Interviewer: Which surface of the target does the binder cover?

Designer: The target is a DinB family protein from Bacillales. The binder, an 83-residue miniprotein, lies across an arginine-rich helix near its C-terminus and neighbouring glycine-containing loops. Every structure and binding change here is a computed prediction, not a measurement.

Interviewer: The target sequence is MSDYIFSQLNFVRNNTLQLASTVDERKSEILLDGFGNHIKWNLGHIYFVQEKFAFHFNGEGMHLPPGFGELYASGTRPEHGADGGFALAEILGLLGGQMTRIESALSARLQEEVKQPYTTSKGLHLSKVNEFLSFCLYHEGMHFEKIKIILRLIEREDSRN

The starting binder is RLSPISRRLREEFERLADQFLRALRENRDRWASLEDEDGNSPATDAASLIIDIEDGLDRGTITPEAFDAKVRQILEVIASVLQ

The two are predicted to dock like this:
């Protein structure tokens, strides 16, 4: 019987993938005036942070394509008007395979203390594998909502023409 | 079919949304510079409120009082960015 945390992570990820299925490559790269990132960045950032919180703080390797972190890690931004980075389909493929791989690697290790405990900027202390995974529920939910906001604004602008 | 009150609020909302989008466009770099490392920003805050109003109008669940309060919040965000 799988731990409930993986049911929660899959629920959140499935909502993200369902939302992203309504977005094409062009929309995913629209950098709205006043915003520092776009839909594709938020999707890549979700994948990056999930890898980091699942593996990096426990001294393990993250499964990232070359150059992925330079584009999607915290504090990065797409350039206004720039094309580049990974294809949307590639990022969605990474997102689609991620939870099965993480569950396979971590389901028996949820109570394991990580090598590098971490305190978030708002003061939540994370020290065990399951605590890091649980934070990712919040993190993905936050970026899911950002994607919805950006998409709604894009569609509003499209409907005015 | 909208009631007269709902029609008035929708018209006010459309003007507000246009004002917000113009404020974003006219000062794009200033708005974007206020974004934190996780992508949260005054632009996101104001856009979230815009969407809340739109959803409330669409569902018929927003009162004129709640509408006015959200409008004030949005205008305060715009003013704080543009000073």
């Amino acid at each position: 019987m799988s731990d409930y945390i993986f049911s929660q992570l899959n629920f959140v990820r499935n909502n993200t993938l369902q939302l992203a299925s309504t977005v094409d490559e062009r929309k995913s790269e629209i950098l709205l005036d006043g915003f520092g990132n776009h839909i594709k960045w938020n999707l890549g950032h979700i994948y990056f942070v999930q890898e980091k919180f699942a593996f990096h703080f426990n001294g393990e390797g993250m499964h990232l394509p070359p150059g992925f972190g330079e584009l999607y890690a915290s504090g990065t931004r797409p350039e206004h008007g720039a094309d580049g980075g990974f294809a949307l389909a590639e990022i969605l493929g990474l997102l689609g395979g991620q939870m099965t791989r993480i569950e396979s690697a971590l389901s028996a290790r949820l109570q394991e203390e990580v090598k590098q405990p971490y305190t978030t900027s708002k003061g939540l202390h994370l020290s065990k594998v399951n605590e890091f995974l649980s934070f990712c529920l919040y993190h993905e939910g936050m970026h899911f909502e950002k994607i919805k906001i950006i998409l709604r604004l894009i569609e509003r602008e499209d409907s005015r023409n | 079919r909208l009631s007269p009150i709902s029609r008035r609020l929708r018209e006010e909302f459309e003007r507000l949304a246009d004002q917000f989008l113009r404020a974003l466009r006219e000062n794009r770099d200033r708005w974007a510079s206020l974004e934190d490392e996780d992508g949260n920003s005054p632009a996101t805050d104001a856009a979230s409120l815009i969407i809340d109003i739109e959803d409330g109008l669409d569902r018929g669940t927003i009162t004129p009082e709640a509408f006015d309060a959200k409008v004030r919040q949005i205008l305060e965000v715009i003013a704080s960015v543009l000073q």

The first trial is A17Y. Binder Ala17, in the first helix, only grazes target Arg156. Does tyrosine make it stick better?

Designer: Yes, predicted binding improves. Tyr17 lies against target Arg156, Glu157 and Arg160 and hydrogen-bonds to Glu157. The ring probably covers those long side chains as alanine cannot. This becomes the working design.

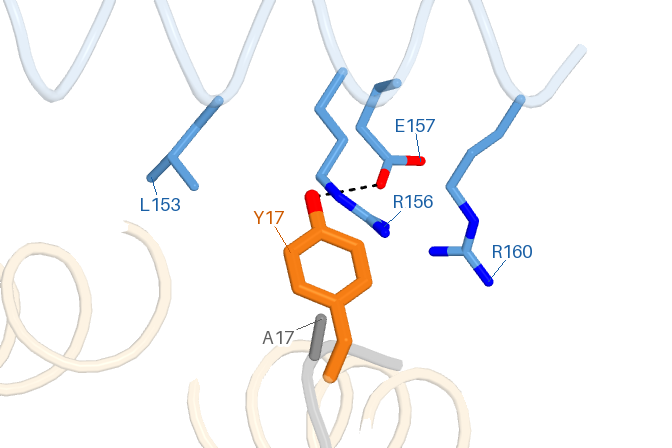
A17Y beside target Leu153, Arg156, Glu157 and Arg160, with the old side chain gray, the new orange and target residues blue. Dashes in these pictures mark polar contacts in a single prediction; the text counts only contacts that most of the models share.

Interviewer: In A32I/I51V/E54D, binder Ala32 makes a backbone hydrogen bond with target Gly34. In the second helix, Ile51 touches target Ile149 and Arg152, and Glu54 pairs with Arg152 and Arg156. Should I expect a boost?

Designer: Yes, a boost is predicted. Ile32 rests on target Gly34, Phe35 and Gly36, and its backbone hydrogen-bonds to Arg77. Val51 and Asp54 keep their predecessors' partners. Better loop coverage may explain the gain, though no substitution is isolated. All three join the working design.

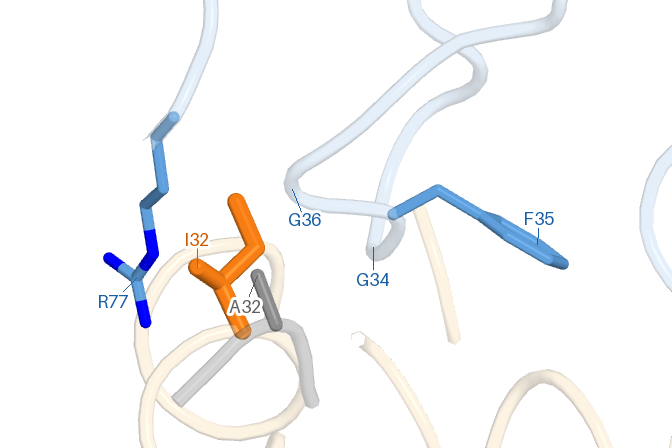
A32I with target Gly34, Phe35, Gly36 and Arg77.

Interviewer: Take E14R/E37L/A47P. Binder Glu14 forms salt bridges with target Arg156 and Arg160, loop residue Glu37 meets Ser74 and Gly75, and Ala47 skims Phe35, Ile149 and Leu153. Does the grip weaken or strengthen?

Designer: It weakens sharply in the model. Arg14 finds no steady partner, Leu37 keeps the backbone bond to Gly75, and Pro47 touches Phe35 and Ile149. Reversing a charge beside arginines and putting proline inside the second helix are both plausible causes.

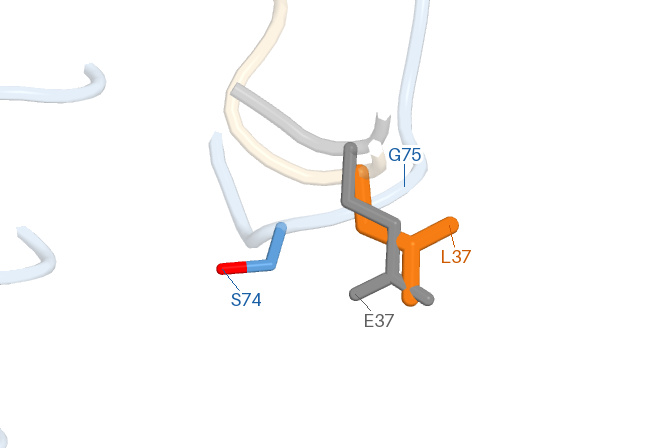
E37L with target Ser74 and Gly75.

Interviewer: Binder Arg28 leans on target Asp33. What is the expected outcome of R28K?

Designer: Likely comparable to the working design, which stays. Lys28 keeps that contact and forms a salt bridge with Asp33, but trading one long, positive side chain for another apparently matters little.

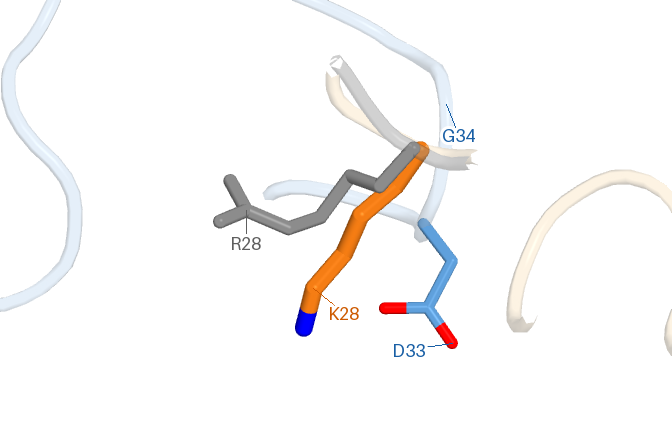
R28K with target Asp33 and Gly34.

Interviewer: E14I/D18N/D38S changes binder Glu14, paired with target Arg156 and Arg160; Asp18, paired with Arg160; and loop residue Asp38, contacting His45, Met142 and Lys146. Does it stick better?

Designer: No, predicted binding is worse. Ile14 has no steady contact, Asn18 only hydrogen-bonds to Arg160, and Ser38 just brushes Met142 and His143. Removing three acids facing basic and polar residues probably costs attraction, though their shares are unclear.

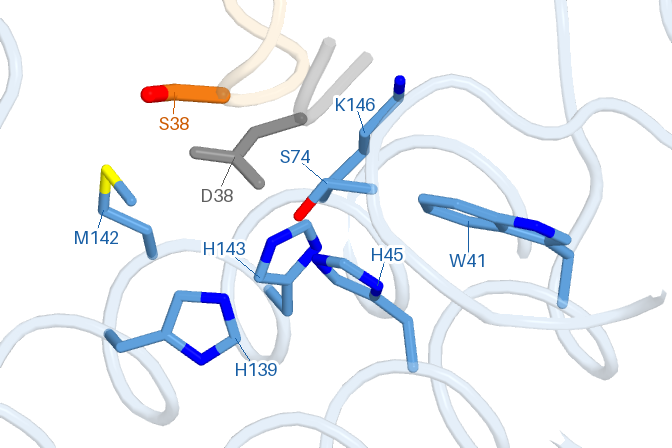
D38S with target His45, Met142, His143 and Lys146.

Interviewer: Binder Leu21 grazes target Glu157, loop residue Glu35 bonds to Gly36 and Arg77, and Asp54 pairs with Arg152 and Arg156. Should I expect a boost from L21F/E35R/D54P?

Designer: No, expect a decline. Phe21 reaches target Leu153, but Arg35 brings positive charge near Arg77, and Pro54 loses both salt bridges. Binder Asp58 also loses its bridge to Arg152. Poorer charge matching and a proline-strained helix could each contribute.

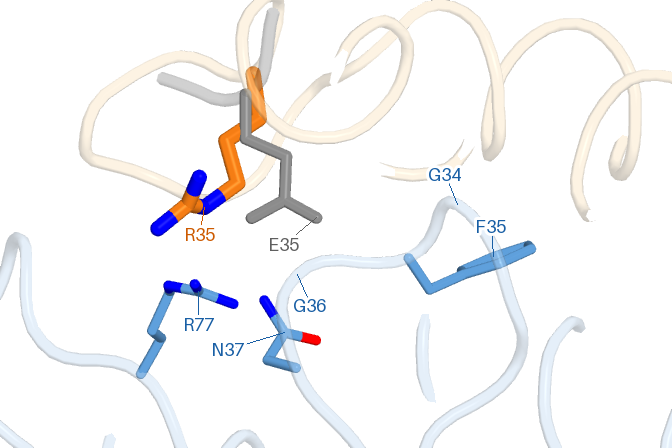
E35R with target Gly34, Phe35, Gly36 and Arg77.

Interviewer: In W31N/S33Y/D54G, binder Trp31 covers target Gly34, Ser33 hardly reaches Arg77, and Asp54 holds Arg152 and Arg156. Weaker or stronger?

Designer: Much weaker, by prediction. Asn31 still touches Gly34, Tyr33 has no steady contact, and Gly54 offers only a backbone hydrogen bond to Arg156. The lost salt bridges, glycine's flexibility in a helix and the missing tryptophan bulk may all count.

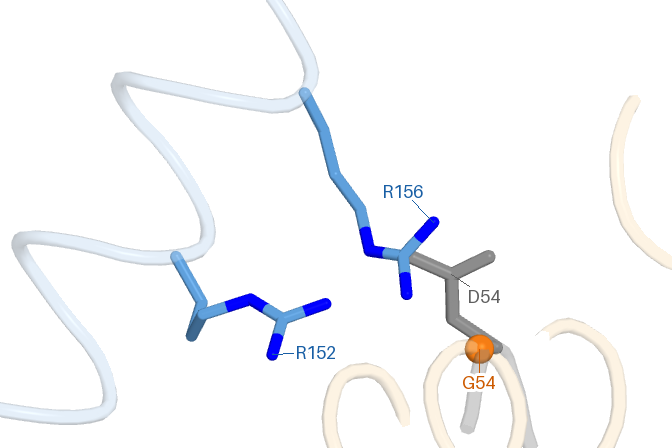
D54G with target Arg152 and Arg156.

Interviewer: Binder Glu35 bonds to target Gly36 and Arg77, Asp38 to His45 and Lys146, and Asp54 to Arg152 and Arg156. What is expected of E35H/D38E/D54E?

Designer: Likely comparable binding, so nothing carries forward. His35 keeps the Gly36 bond, and Glu54 keeps both salt bridges. Glu38 adds hydrogen bonds to target Ser74, His139 and His143, without net benefit. Positions 38 and 54 seem to accept either acid.

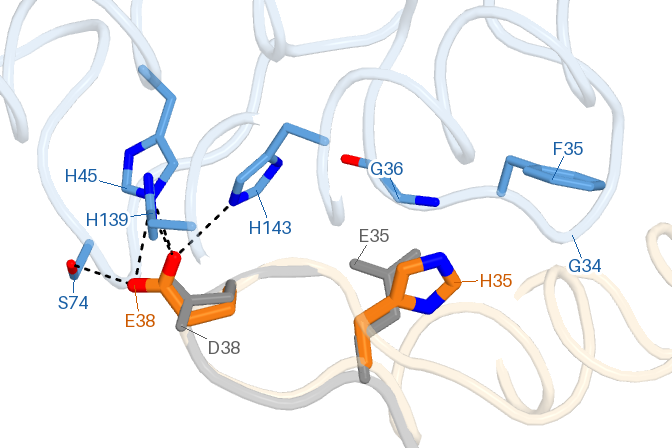
D38E and E35H with target Phe35, Gly36, His45, Ser74, His139 and His143.

Interviewer: E14A/Y17R/R28N replaces binder Glu14 and Tyr17, both against target Arg156 and Arg160, and Arg28, against Asp33. Does it stick better?

Designer: No, modelled binding worsens. Ala14 loses the salt bridges, and Asn28 bonds to the backbone of target Gly34. Arg17 pairs with Glu157 but sits near the like charge of Arg160. Making this face more positive probably suits the target's arginines poorly.

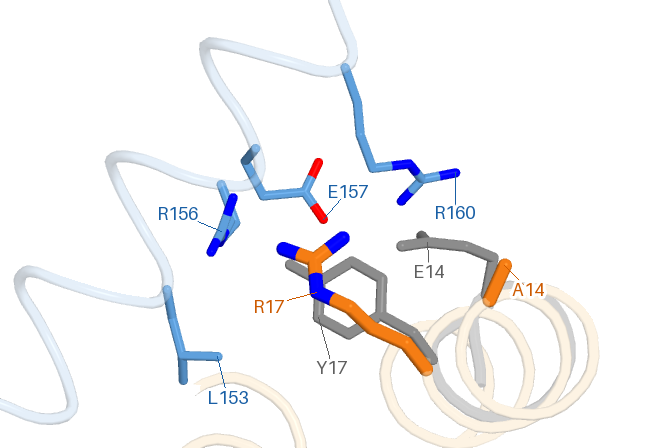
Y17R and E14A with target Arg156, Glu157 and Arg160.

Interviewer: Binder Asp55 sits at the fringe of target Arg152. Should I expect a boost from D55E?

Designer: No, expect essentially no change. Glu55 merely brushes target Lys148 and Arg152, so the extra length seems to secure no firm partner.

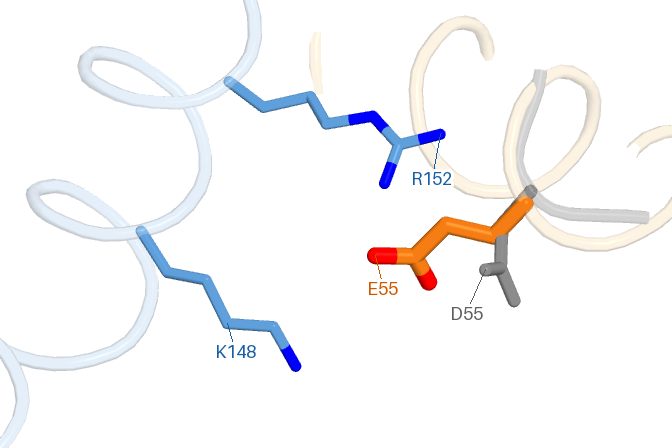
D55E with target Lys148 and Arg152.

Interviewer: In R10K/E37R/A43V, binder Arg10 lies near the similarly charged target Arg156, Glu37 meets Ser74 and Gly75, and Ala43 touches Phe35. Does the grip weaken or strengthen?

Designer: Neither, the predicted grip is essentially unchanged. Lys10 has no steady contact, and Val43 touches target Gly34 as well as Phe35. Arg37 bonds to the backbone of Ser74 and keeps the backbone-to-backbone link with Gly75, which may explain why reversing its charge is tolerated.

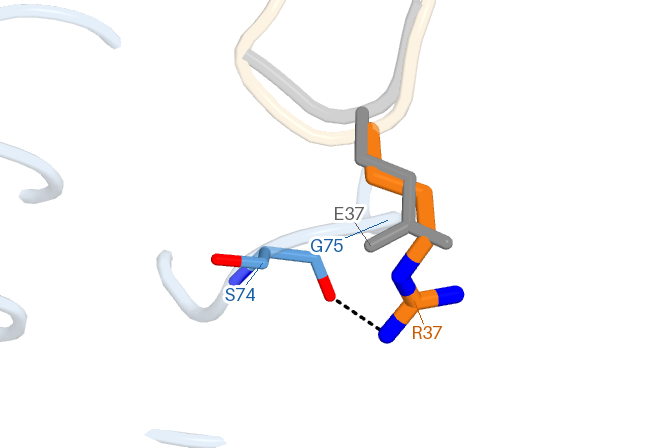
E37R with target Ser74 and Gly75.

Interviewer: Binder Tyr17 spans target Arg156, Glu157 and Arg160, Val51 touches Ile149 and Arg152, and Asp58 pairs with Arg152. What is expected of Y17H/V51I/D58N?

Designer: Likely impaired binding. His17 hydrogen-bonds to Arg156 and touches Arg160 but loses Glu157. Ile51 keeps only Arg152, and Asn58 has no steady partner. The smaller ring and the lost charge are both reasonable suspects.

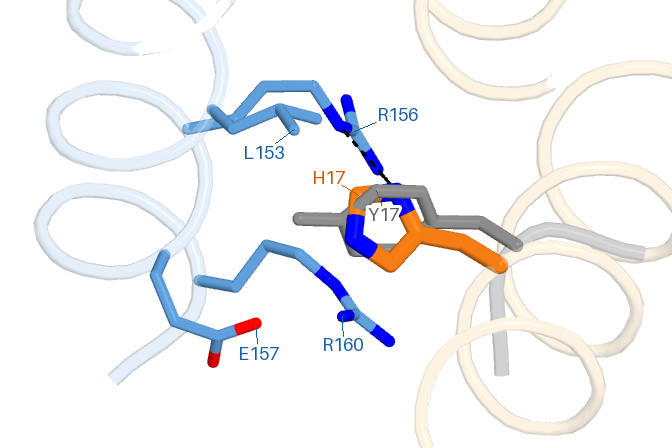
Y17H with target Arg156, Glu157 and Arg160.

Interviewer: Binder Ile32 rests on target Gly34, Phe35 and Gly36, with a backbone bond to Arg77. Does I32W make it stick better?

Designer: No, computed binding is worse. Trp32 touches Phe35, Gly36 and Arg77, and its backbone bonds to Gly34 instead. Binder Asp38 loses its hydrogen bond to target His45. The large ring may shift the adjoining binder loop, but the contacts do not settle it.

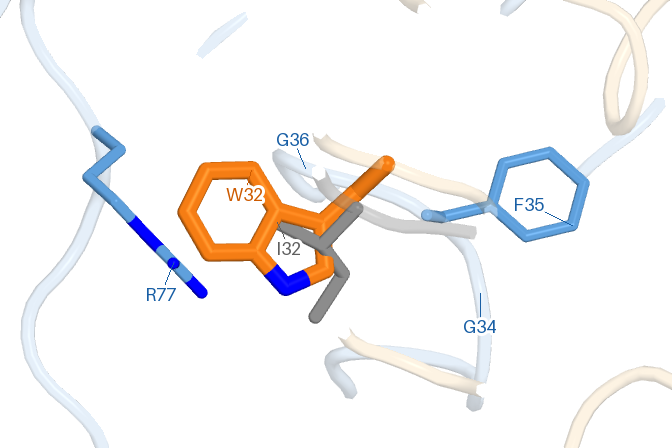
I32W with target Gly34, Phe35, Gly36 and Arg77.

Interviewer: Binder Arg28 touches target Asp33, Glu35 bonds to Gly36 and Arg77, and Glu37 meets Ser74 and Gly75. Should I expect a boost from R28S/E35M/E37K?

Designer: No, expect about the same binding. Ser28 bonds to the backbone of target Gly34, Met35 lies against Gly36 and Arg77, and Lys37 keeps the old contacts. None of the three original charges appears essential.

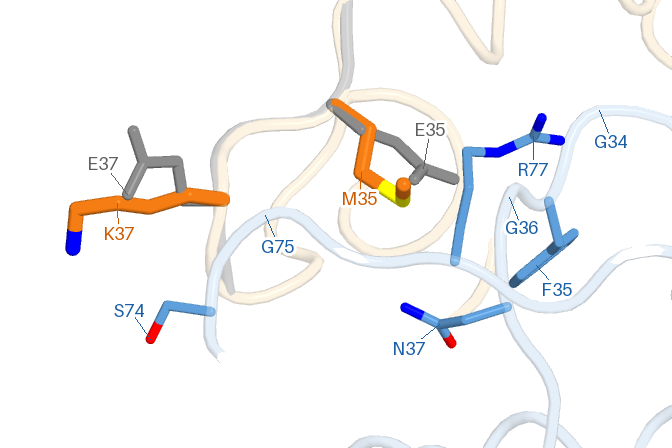
E35M and E37K with target Gly36, Ser74, Gly75 and Arg77.

Interviewer: In Y17W/W31Q/E35F, binder Tyr17 spans target Arg156, Glu157 and Arg160, Trp31 covers Gly34, and Glu35 bonds to Gly36 and Arg77. Weaker or stronger?

Designer: Far weaker in the model. Trp17 keeps tyrosine's contacts and adds target Leu153. Gln31 scarcely reaches Gly34, and the new phenylalanine lies along target Gly34 to Gly36, while binder Ile32 loses much of its hold there. Disruption at this loop seems plausible, and both trials replacing Trp31 fare badly, though neither isolates it.

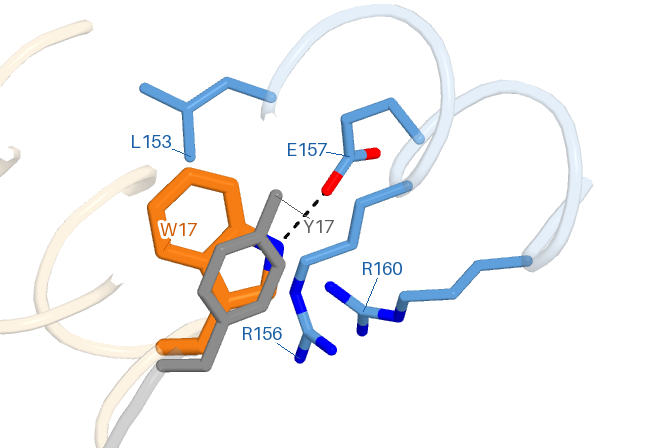
Y17W with target Leu153, Arg156, Glu157 and Arg160.

Interviewer: Binder Thr44, in the second helix, lightly touches target Phe35, Lys146 and Ile149. What is expected of T44A?

Designer: Likely comparable binding. Ala44 still skims Phe35 and Ile149, suggesting that threonine's hydroxyl contributes little.

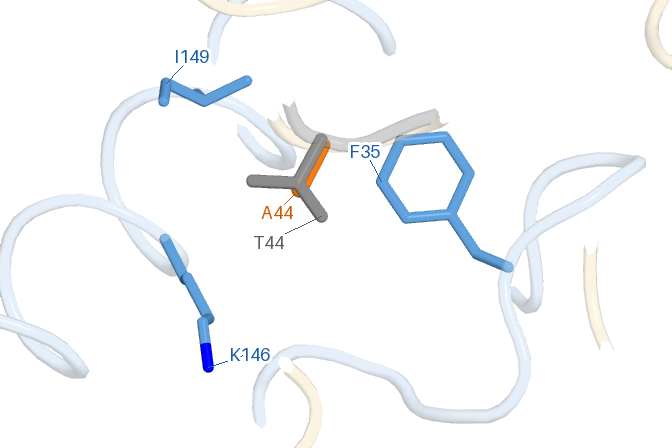
T44A with target Phe35, Lys146 and Ile149.

Interviewer: Binder Tyr17 lies on target Arg156 and Arg160 and hydrogen-bonds to Glu157. Does Y17M make it stick better?

Designer: No, predicted binding is worse. Met17 touches target Leu153 and both arginines but loses Glu157. With only this substitution made, the result suggests that a flexible, nonpolar chain cannot replace the ring and its hydroxyl.

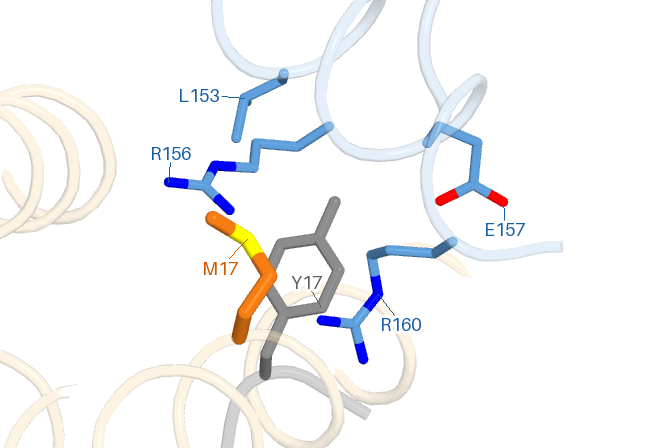
Y17M with target Leu153, Arg156, Glu157 and Arg160.

Interviewer: Which design is best overall?

Designer: The one carrying A17Y/A32I/I51V/E54D, with a confidently modelled interface and far better predicted binding than the start. Its sequence is RLSPISRRLREEFERLYDQFLRALRENRDRWISLEDEDGNSPATDAASLIVDIDDGLDRGTITPEAFDAKVRQILEVIASVLQ

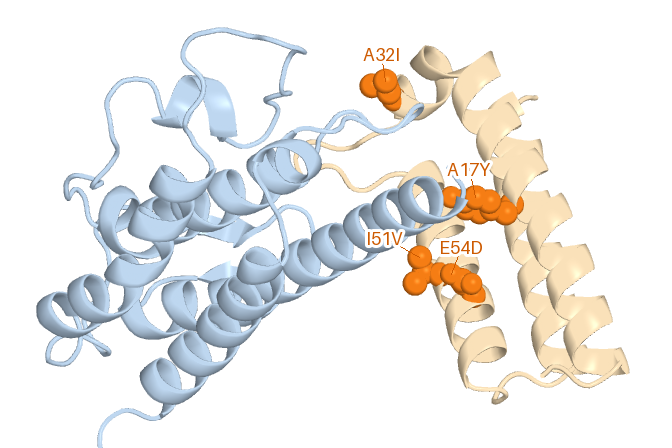
The final complex, with the target pale blue, the binder pale orange and side chains differing from the start as orange spheres.

Interviewer: What does this target want from a binder?

Designer: Along the target's Arg152, Arg156 and Arg160, the predictions favor acids at binder positions 14, 18, 54 and 58, although these are only ever changed alongside other substitutions. The clearest single preference is tyrosine at 17, covering the arginines and bonding to target Glu157. Valine suits position 51, beside target Ile149.

At the target loop around Gly34, they favor keeping binder Trp31, with isoleucine rather than tryptophan at 32. An acid at 38 suits target His45. Binder positions 28, 35, 37, 44 and 55 accept some variation. The predictions argue against removing acids or adding positive charge opposite the arginine-rich helix, and against proline or glycine within the binder's second helix.